An arginine on one strand of the target, a putative gamma-glutamylcyclotransferase from Penicillium, offers a binder both a positive charge to pair with and a long side chain to lie against. The site around it is built mostly of strands, with a proline-bearing loop alongside.

The target sequence is: MEYYFFYGSLMDRPKLAKILENPGWHELHSAKIVGWDCKMWGEYPALVRGSPKDVIRGMAFEVRTSKERDSLIAYETAYESGAYELQDCIIDLDGRGRVSGKTFVWNGEFSSLRAGTFDLKDWKLNQEGF

The starting design, a minibinder of 71 residues, is: MSNTIIDGLAPLEIEFNGETYTVEKALVRDDGEILGLLLADEDGEYEININSSELSEENKALVLKAIKEAQ

This is the structural model for those sequences.
Amino acid sequence: MEYYFFYGSLMDRPKLAKILENPGWHELHSAKIVGWDCKMWGEYPALVRGSPKDVIRGMAFEVRTSKERDSLIAYETAYESGAYELQDCIIDLDGRGRVSGKTFVWNGEFSSLRAGTFDLKDWKLNQEGF
Amino acid sequence: MSNTIIDGLAPLEIEFNGETYTVEKALVRDDGEILGLLLADEDGEYEININSSELSEENKALVLKAIKEAQ
């Protein structure tokens, strides 16, 4: 079992539950990773190498089963094979210290990325359809 | 299966992207493979989390040596 750091749509608990095929409550821990920058690939956030001053805040999820892991990987790779790569990292859990974990990092063409920020609130509104 | 965060590697220094950093922590798999590092800038004020795919073989060897010496 290990932590996964989320910084995009998987921070939405209903979305996470759907992807995991598990309607129960899924605990998400406030967290950060340091030294990464976040760009946009269309409406999706994408991590790239940043500088020491760069901090990405997000949520950490404790993956307990291979089924959960496989579901998360399938979701993140569904858009285009190889666009994101799962990488090992150290995750800073708010109030709990640092843990071993993983996150999805951009592995496609850098020229495909644009400046911008992911906003979960805006993302949720777009999914609801106005 | 279980990964370990190893402390106590300072004052080990490595170069990354043309800059010198202190290695504060190493992320290690149970077979001894280095998966990543937590580096600190020169002043120790800011940190950067890097993955093994961003490490040269020279830097991996330096970190492995420091881990063995710290044990």
């Amino acid at each position: 079992m290990e932590y996964y750091f989320f910084y995009g749509s998987l921070m939405d608990r209903p979305k996470l539950a759907k992807i995991l095929e598990n309607p129960g409550w899924h605990e998400l821990h406030s967290a950060k990773i340091v030294g990464w920058d976040c760009k946009m690939w269309g409406e999706y956030p994408a991590l790239v190498r940043g500088s020491p001053k760069d901090v990405i805040r997000g949520m950490a999820f404790e993956v307990r089963t291979s089924k959960e892991r496989d579901s998360l990987i399938a979701y993140e790779t569904a858009y285009e094979s190889g666009a994101y790569e799962l990488q090992d990292c150290i995750i800073d859990l708010d109030g709990r210290g640092r843990v071993s974990g993983k996150t999805f990092v951009w592995n496609g063409e850098f020229s495909s990325l644009r400046a911008g920020t992911f906003d979960l609130k805006d993302w949720k509104l777009n999914q609801e359809g106005f | 299966m279980s990964n370990t965060i190893i402390d106590g590697l300072a004052p080990l220094e490595i170069e990354f992207n043309g800059e010198t950093y202190t290695v504060e922590k190493a992320l290690v798999r149970d077979d001894g493979e280095i998966l990543g590092l937590l580096l600190a800038d020169e002043d120790g004020e800011y940190e950067i989390n890097i993955n093994s795919s961003e490490l040269s073989e020279e830097n991996k060897a330096l970190v492995l040596k420091a881990i063995k010496e710290a044990q």

All structures and binding effects described here are computed, not measured. Target residues are labelled as such, and all others belong to the binder.

The arginine is target Arg49, which forms a salt bridge with Glu54 in the starting design. On the binder's fifth strand, Asn49 makes a backbone hydrogen bond with the backbone of target Val34, while Ile5 and Leu27, on the first and third strands, rest against target Ile90. Each trial edits the template, meaning the best design so far, and is compared with it.

Trial 1 changes Lys25 to Ala on the third strand, and Ile48 to Met and Asn51 to His on the fifth. In this variant, predicted recognition of the target is far better. Lys25 lay against target Arg98, so alanine may relieve a repulsion between like charges. Met48 covers target Gly35, Ser51 and Pro52 as isoleucine did, but leaves target Arg49. His51 stays against target Gln87 without the old hydrogen bond to the backbone of target Asp88, a residue that Asn3 now bonds to. No single edit can take the credit, and all three enter the template.

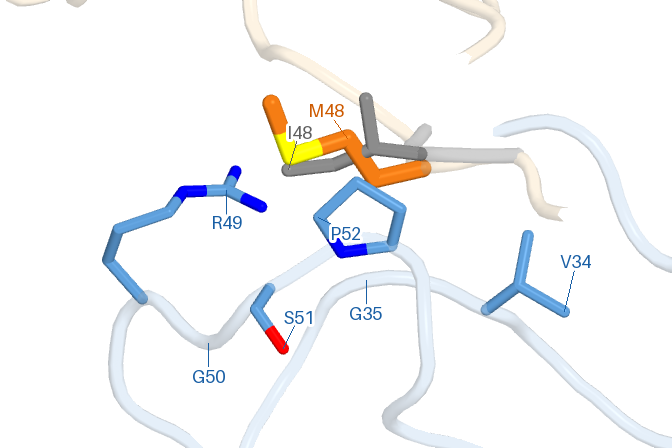
Ile48 to Met beside target Gly35, Arg49, Ser51 and Pro52, with the old side chain gray, the new one orange and target residues blue. The close-ups each come from a single predicted structure, whose polar contacts are dashed; some don't hold up in repeat predictions, and the text doesn't count them.

Trial 2 changes Glu54 to Ile, in a loop. Under this edit, modelled binding is far worse. Isoleucine has no charge with which to keep the salt bridge to target Arg49, which may be the cause, although the variant cannot be placed reliably on the target. The template stands.

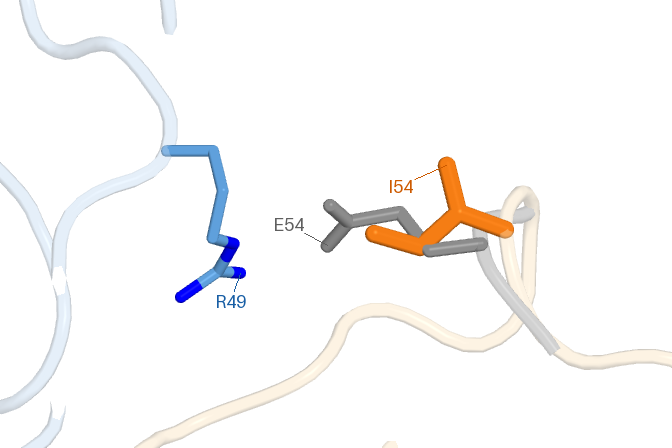
Glu54 to Ile near target Arg49, with the variant laid onto the template's pose.

Trial 3 combines Tyr46 to Pro, Met48 to Leu and His51 to Tyr. Relative to the template, these edits greatly weaken the predicted association. Pro46 gives up the loop's contacts with target Pro52 and Lys53, Leu48 reaches only target Pro52, and Tyr51 turns from target Gln87 to target Trp36 and Arg49. Asn49 also loses its backbone pairing with target Val34, suggesting that the edits together unseat the fifth strand. None is kept.

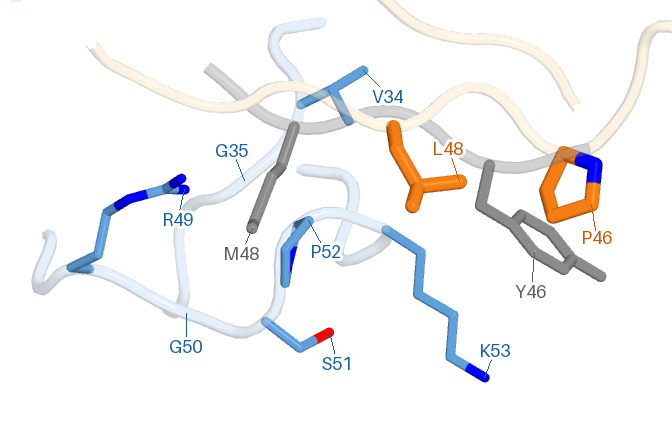
Met48 to Leu and Tyr46 to Pro, with target Gly35, Ser51, Pro52 and Lys53.

Trial 4 changes Met48 to Ser. In this variant, computed recognition is far poorer. Serine touches target Pro52 but no longer target Gly35 or Ser51, and neighbouring Asn49 loses hydrogen bonds to the backbone of target Val34 and Ile90. A small polar side chain probably leaves this surface poorly covered. Methionine stays.

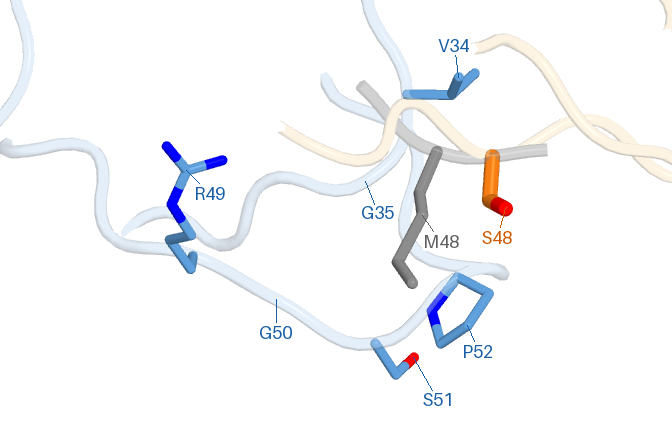
Met48 to Ser, with target Val34, Gly35, Ser51 and Pro52.

Trial 5 changes Ser53 to Asp, in a loop. Under this edit, binding is predicted to be worse. Serine only grazed target Gln87, whereas aspartate forms a salt bridge with target Arg49. However, Tyr46 leaves target Pro52, and Met48 leaves target Gly35 and Ser51. The new charge pair apparently does not repay the lost packing, and the edit is dropped.

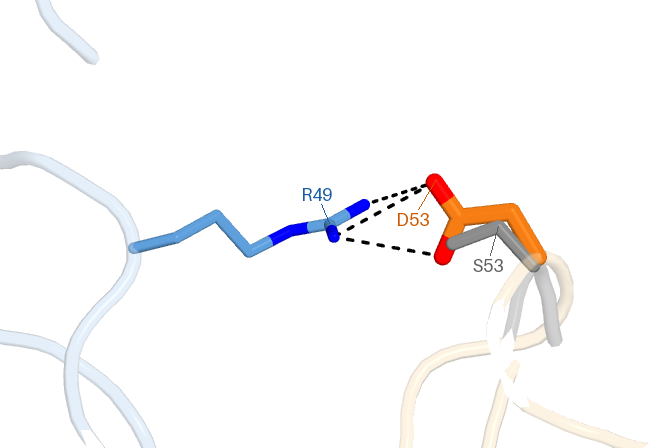
Ser53 to Asp near target Arg49, with the old binder laid onto the new pose.

Trial 6 changes Asn49 to Ala. Relative to the template, this greatly weakens the modelled association. Asparagine lay against target Trp36 and bonded to the backbone of target Val34 and Ile90. Alanine touches target Val34, but its backbone pairs with target Pro52 instead. The asparagine side chain therefore seems to hold the strand in register, and it is retained.

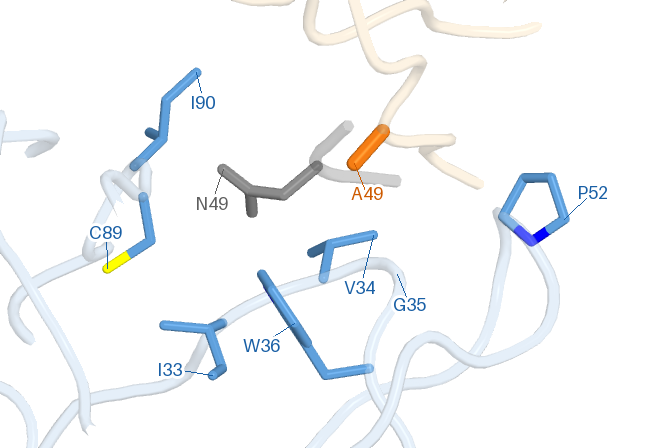
Asn49 to Ala, with target Val34, Trp36, Pro52 and Ile90.

Trial 7 combines Ile5 to Val, Leu35 to Val and Asn49 to Asp. In this variant, predicted recognition is far poorer. Val5 falls short of target Ile90, while Val35, on the fourth strand, still meets target Asp88. Asp49 keeps the backbone pairing but loses the further hydrogen bond to target Val34 and the contact with target Trp36. Its carboxylate cannot donate hydrogen bonds as an amide does, though the effects of these edits cannot be separated. All are discarded.

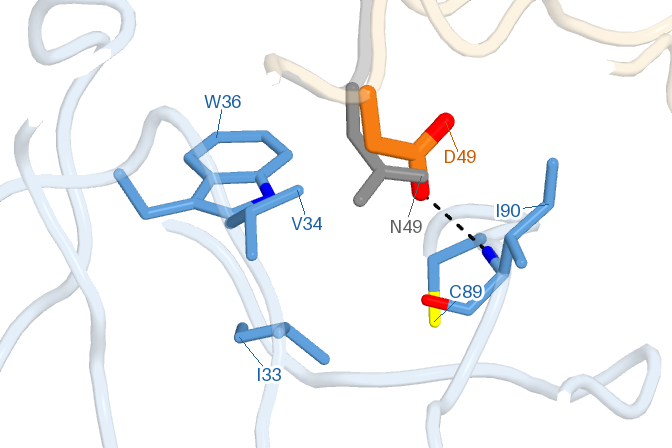
Asn49 to Asp, with target Val34, Trp36 and Ile90.

Trial 8 changes Leu27 to Val. Under this edit, computed binding is far worse. Leucine spans target Asp88, Cys89, Ile90 and Ser100, whereas valine, shorter by one carbon, meets only target Ile90. Both are nonpolar, so reach is the likely difference. Leucine remains.

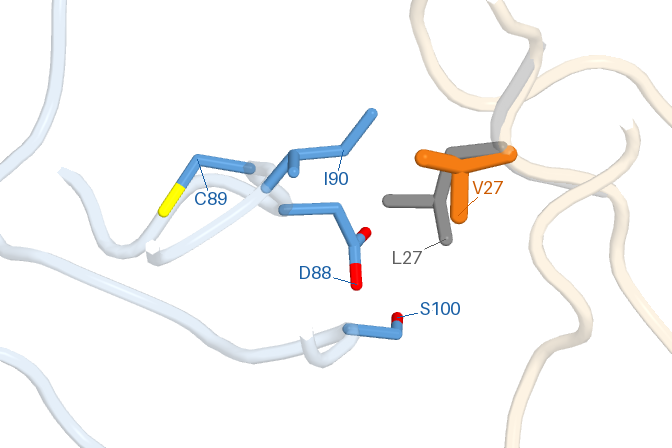
Leu27 to Val, with target Asp88, Cys89, Ile90 and Ser100.

Trial 9 combines Leu35 to Tyr, Tyr46 to Arg and Ile50 to Leu. Relative to the template, they greatly weaken the predicted association. Tyr35 loses hold of target Asp88, Arg46 brings a probably repulsive positive charge near target Lys53, and Leu50 trades a faint contact with target Arg49 for packing against target Pro52. The whole binder shifts, which obscures each edit's share. The template is unchanged.

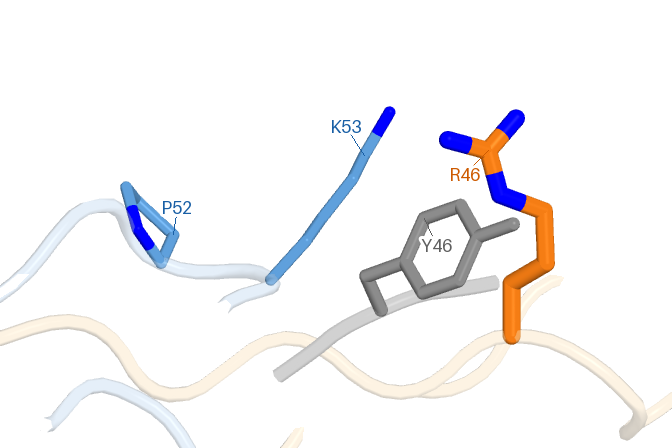
Tyr46 to Arg, with target Pro52 and Lys53.

Trial 10 changes His51 to Pro. In this variant, modelled recognition is poorer. Proline still rests on target Gln87, and Glu24 gains a salt bridge to target Arg98, but Asn3 loses its hydrogen bond to target Asp88. The local contacts do not explain the decline, though proline's constrained backbone may suit this strand badly. Histidine stays.

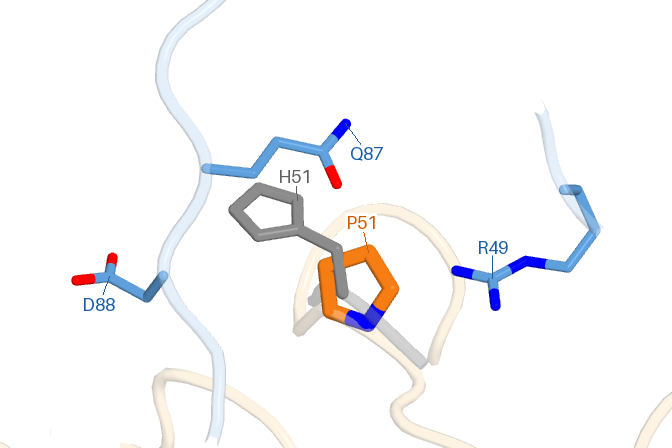
His51 to Pro, with target Arg49, Gln87 and Asp88.

Trial 11 changes Tyr46 to Phe. Under this edit, binding is expected to be far worse. Without its hydroxyl, the ring keeps target Lys53 but leaves target Pro52. Met48 slips off target Gly35 and Ser51, and Asn49 loses its backbone pairing. The hydroxyl may help position the loop, although no hydrogen bond from it to the target is evident. Tyrosine is kept.

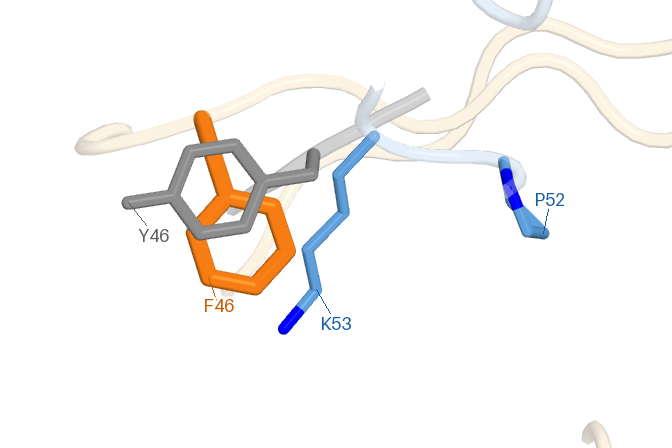
Tyr46 to Phe, with target Pro52 and Lys53.

Trial 12 combines Ile5 to Met, Glu24 to Arg and Ala25 to Arg. Relative to the template, they greatly weaken the computed association. No dependable arrangement of the complex emerges. In the template, Ile5 covers target Ile90, Arg98, Val99 and Ser100, while Glu24 and Ala25 skim target Arg98 and Ile90 respectively. New arginines here could repel target Arg98, and methionine could fit less well. The edits are set aside.

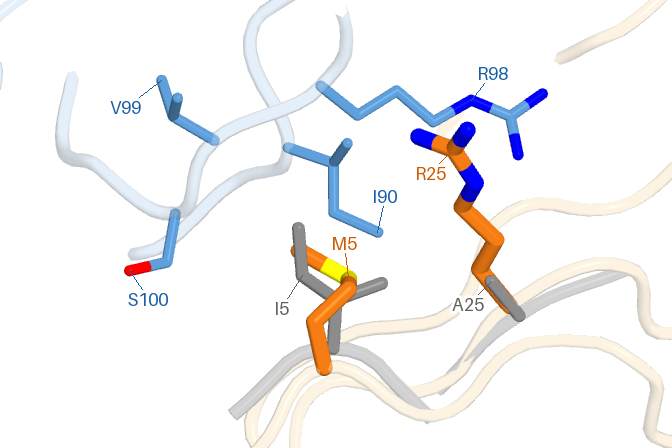
Ile5 to Met and Ala25 to Arg near target Ile90, Arg98, Val99 and Ser100, with the variant laid onto the template's pose.

Trial 13 changes Tyr21 to Val, on the third strand. In this variant, predicted recognition is far poorer. The binder's position becomes uncertain, although tyrosine only brushed target Pro52. So slight a contact does not account for so large a loss. Tyrosine remains.

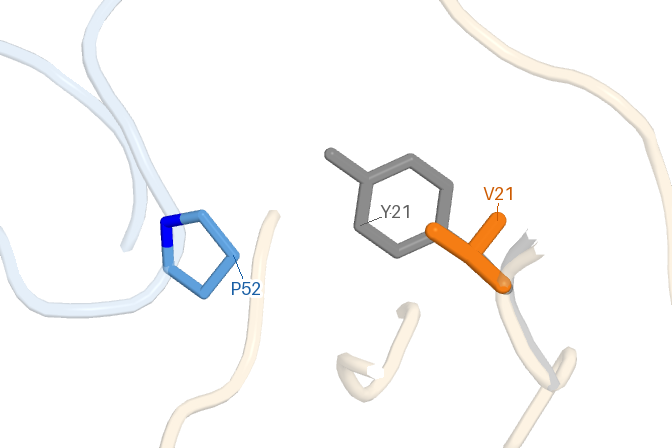
Tyr21 to Val near target Pro52, with the variant laid onto the template's pose.

Trial 14 changes Tyr21 to Met. Under this edit, modelled binding is worse. Methionine brushes target Pro52 much as tyrosine does. Since it costs less than the smaller valine, bulk here may support the binder's own structure, with the aromatic ring serving best. The template stands.

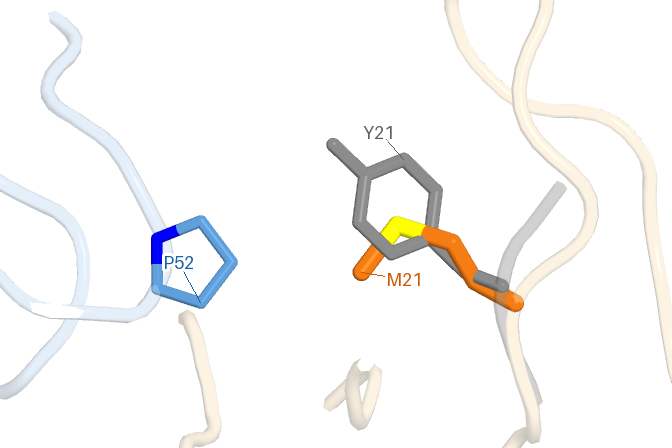
Tyr21 to Met, with target Pro52.

Trial 15 combines Leu27 to Tyr, Met48 to Thr and Ile50 to Arg. Relative to the template, they greatly weaken the predicted association. The new contacts are unknown because the variant has no reliable placement. Tyrosine may crowd the surface around target Ile90, threonine may lack methionine's reach, and arginine may repel target Arg49, which Ile50 lightly touched. None is carried forward.

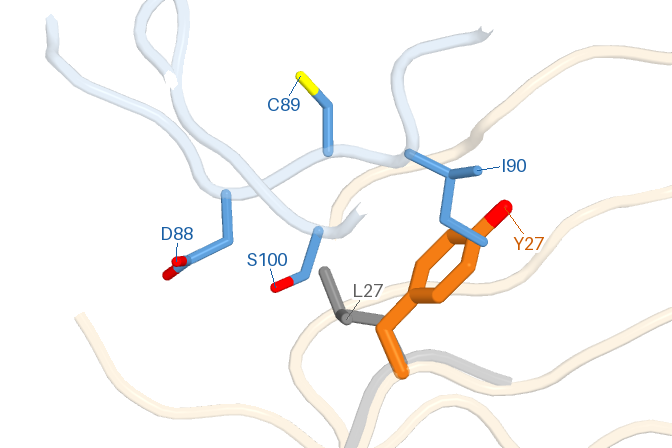
Leu27 to Tyr near target Asp88, Cys89, Ile90 and Ser100, with the variant laid onto the template's pose.

Trial 16 changes Glu54 to Leu. In this variant, computed recognition is far poorer. The salt bridge to target Arg49 disappears, leucine finds no lasting partner, and Tyr46 and Met48 lose part of their packing. Together with the isoleucine result, this suggests that the position needs its negative charge. Glutamate stays.

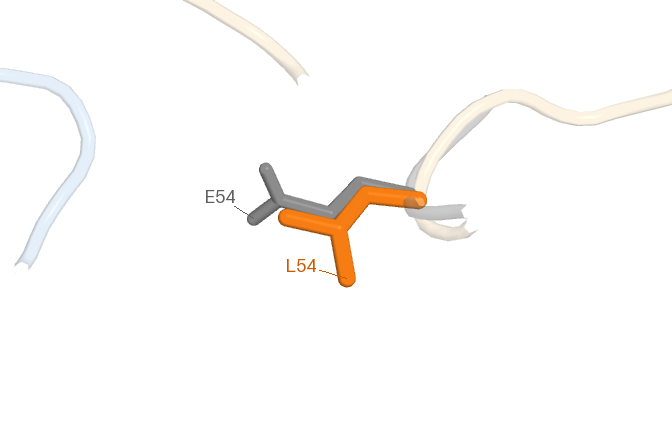
Glu54 to Leu, with the old binder laid onto the new pose and no target residue close enough to be drawn.

Trial 17 combines Asn3 to Gln, Leu35 to Phe and Glu47 to Gln. Under these edits, predicted binding is far worse. Gln3 still bonds to target Asp88 and Phe35 still lies against it, while the salt bridge from position 47 to target Arg98 becomes a hydrogen bond. These modest changes leave the size of the loss unexplained, and no single edit can be blamed. All are dropped.

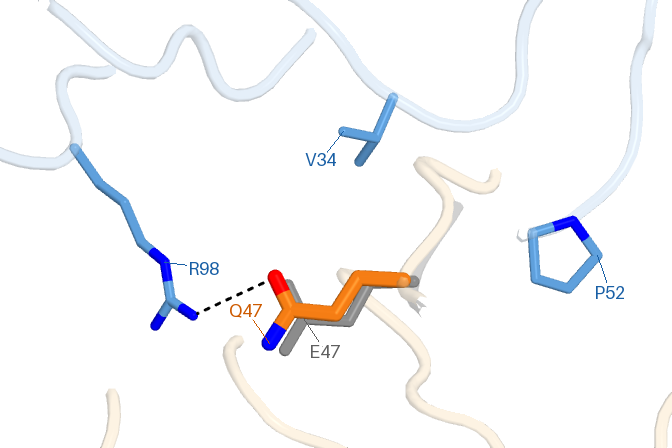
Glu47 to Gln, with target Val34, Pro52 and Arg98.

Trial 18 changes Glu47 to Pro, in the loop before the fifth strand. Relative to the template, this strengthens the predicted association. Proline only grazes target Val34 and Arg98, but Glu24 takes over the salt bridge to that arginine. Leu38 gains contact with target Ile90, and Tyr46 moves from target Pro52 and Lys53 to target Lys32. Proline may fix the loop in a shape that seats its neighbours better. The edit joins the template.

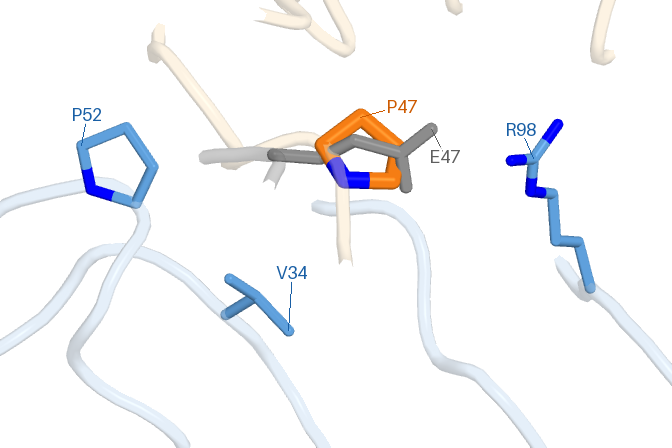
Glu47 to Pro, with target Val34, Pro52 and Arg98.

The best design overall carries Lys25 to Ala, Glu47 to Pro, Ile48 to Met and Asn51 to His. It is predicted to bind far better than the starting design, and its interface is modelled with confidence.

Its sequence is: MSNTIIDGLAPLEIEFNGETYTVEAALVRDDGEILGLLLADEDGEYPMNIHSSELSEENKALVLKAIKEAQ

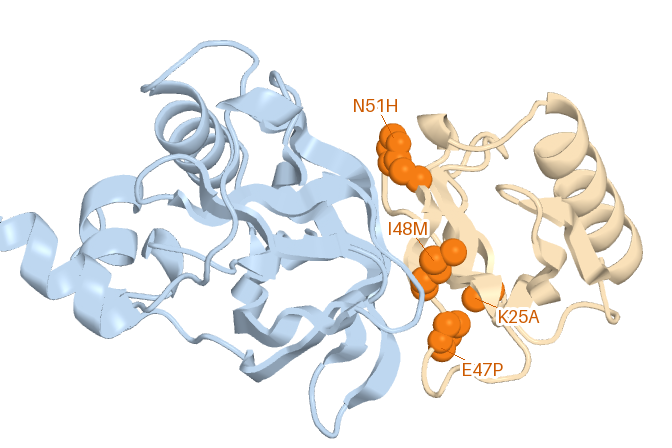
The whole final complex, with the target pale blue, the binder pale orange and the side chains that differ from the start as orange spheres.

Against this target, the predictions favor a well-seated fifth strand. That calls for a long, flexible, nonpolar Met48 over target Val34, Gly35, Ser51 and Pro52, the neutral amide of Asn49 beside the target backbone, and histidine rather than proline at position 51 against target Gln87. In the preceding loop, they favor proline at position 47 and tyrosine, hydroxyl included, at position 46. Around target Ile90 they favor the aliphatic group of Ile5, Leu27 and Leu38, although only Leu27 was tested alone. Acidic side chains meet the arginines, with Glu54 at target Arg49 and Glu24 at target Arg98.

The predictions disfavor shortening residues 27, 48 or 49, making position 54 nonpolar, adding an acid at position 53, and trimming Tyr21 despite its slight contact. Positive charges near target Arg49, Lys53 or Arg98 also look unfavorable, though that evidence comes only from combined edits.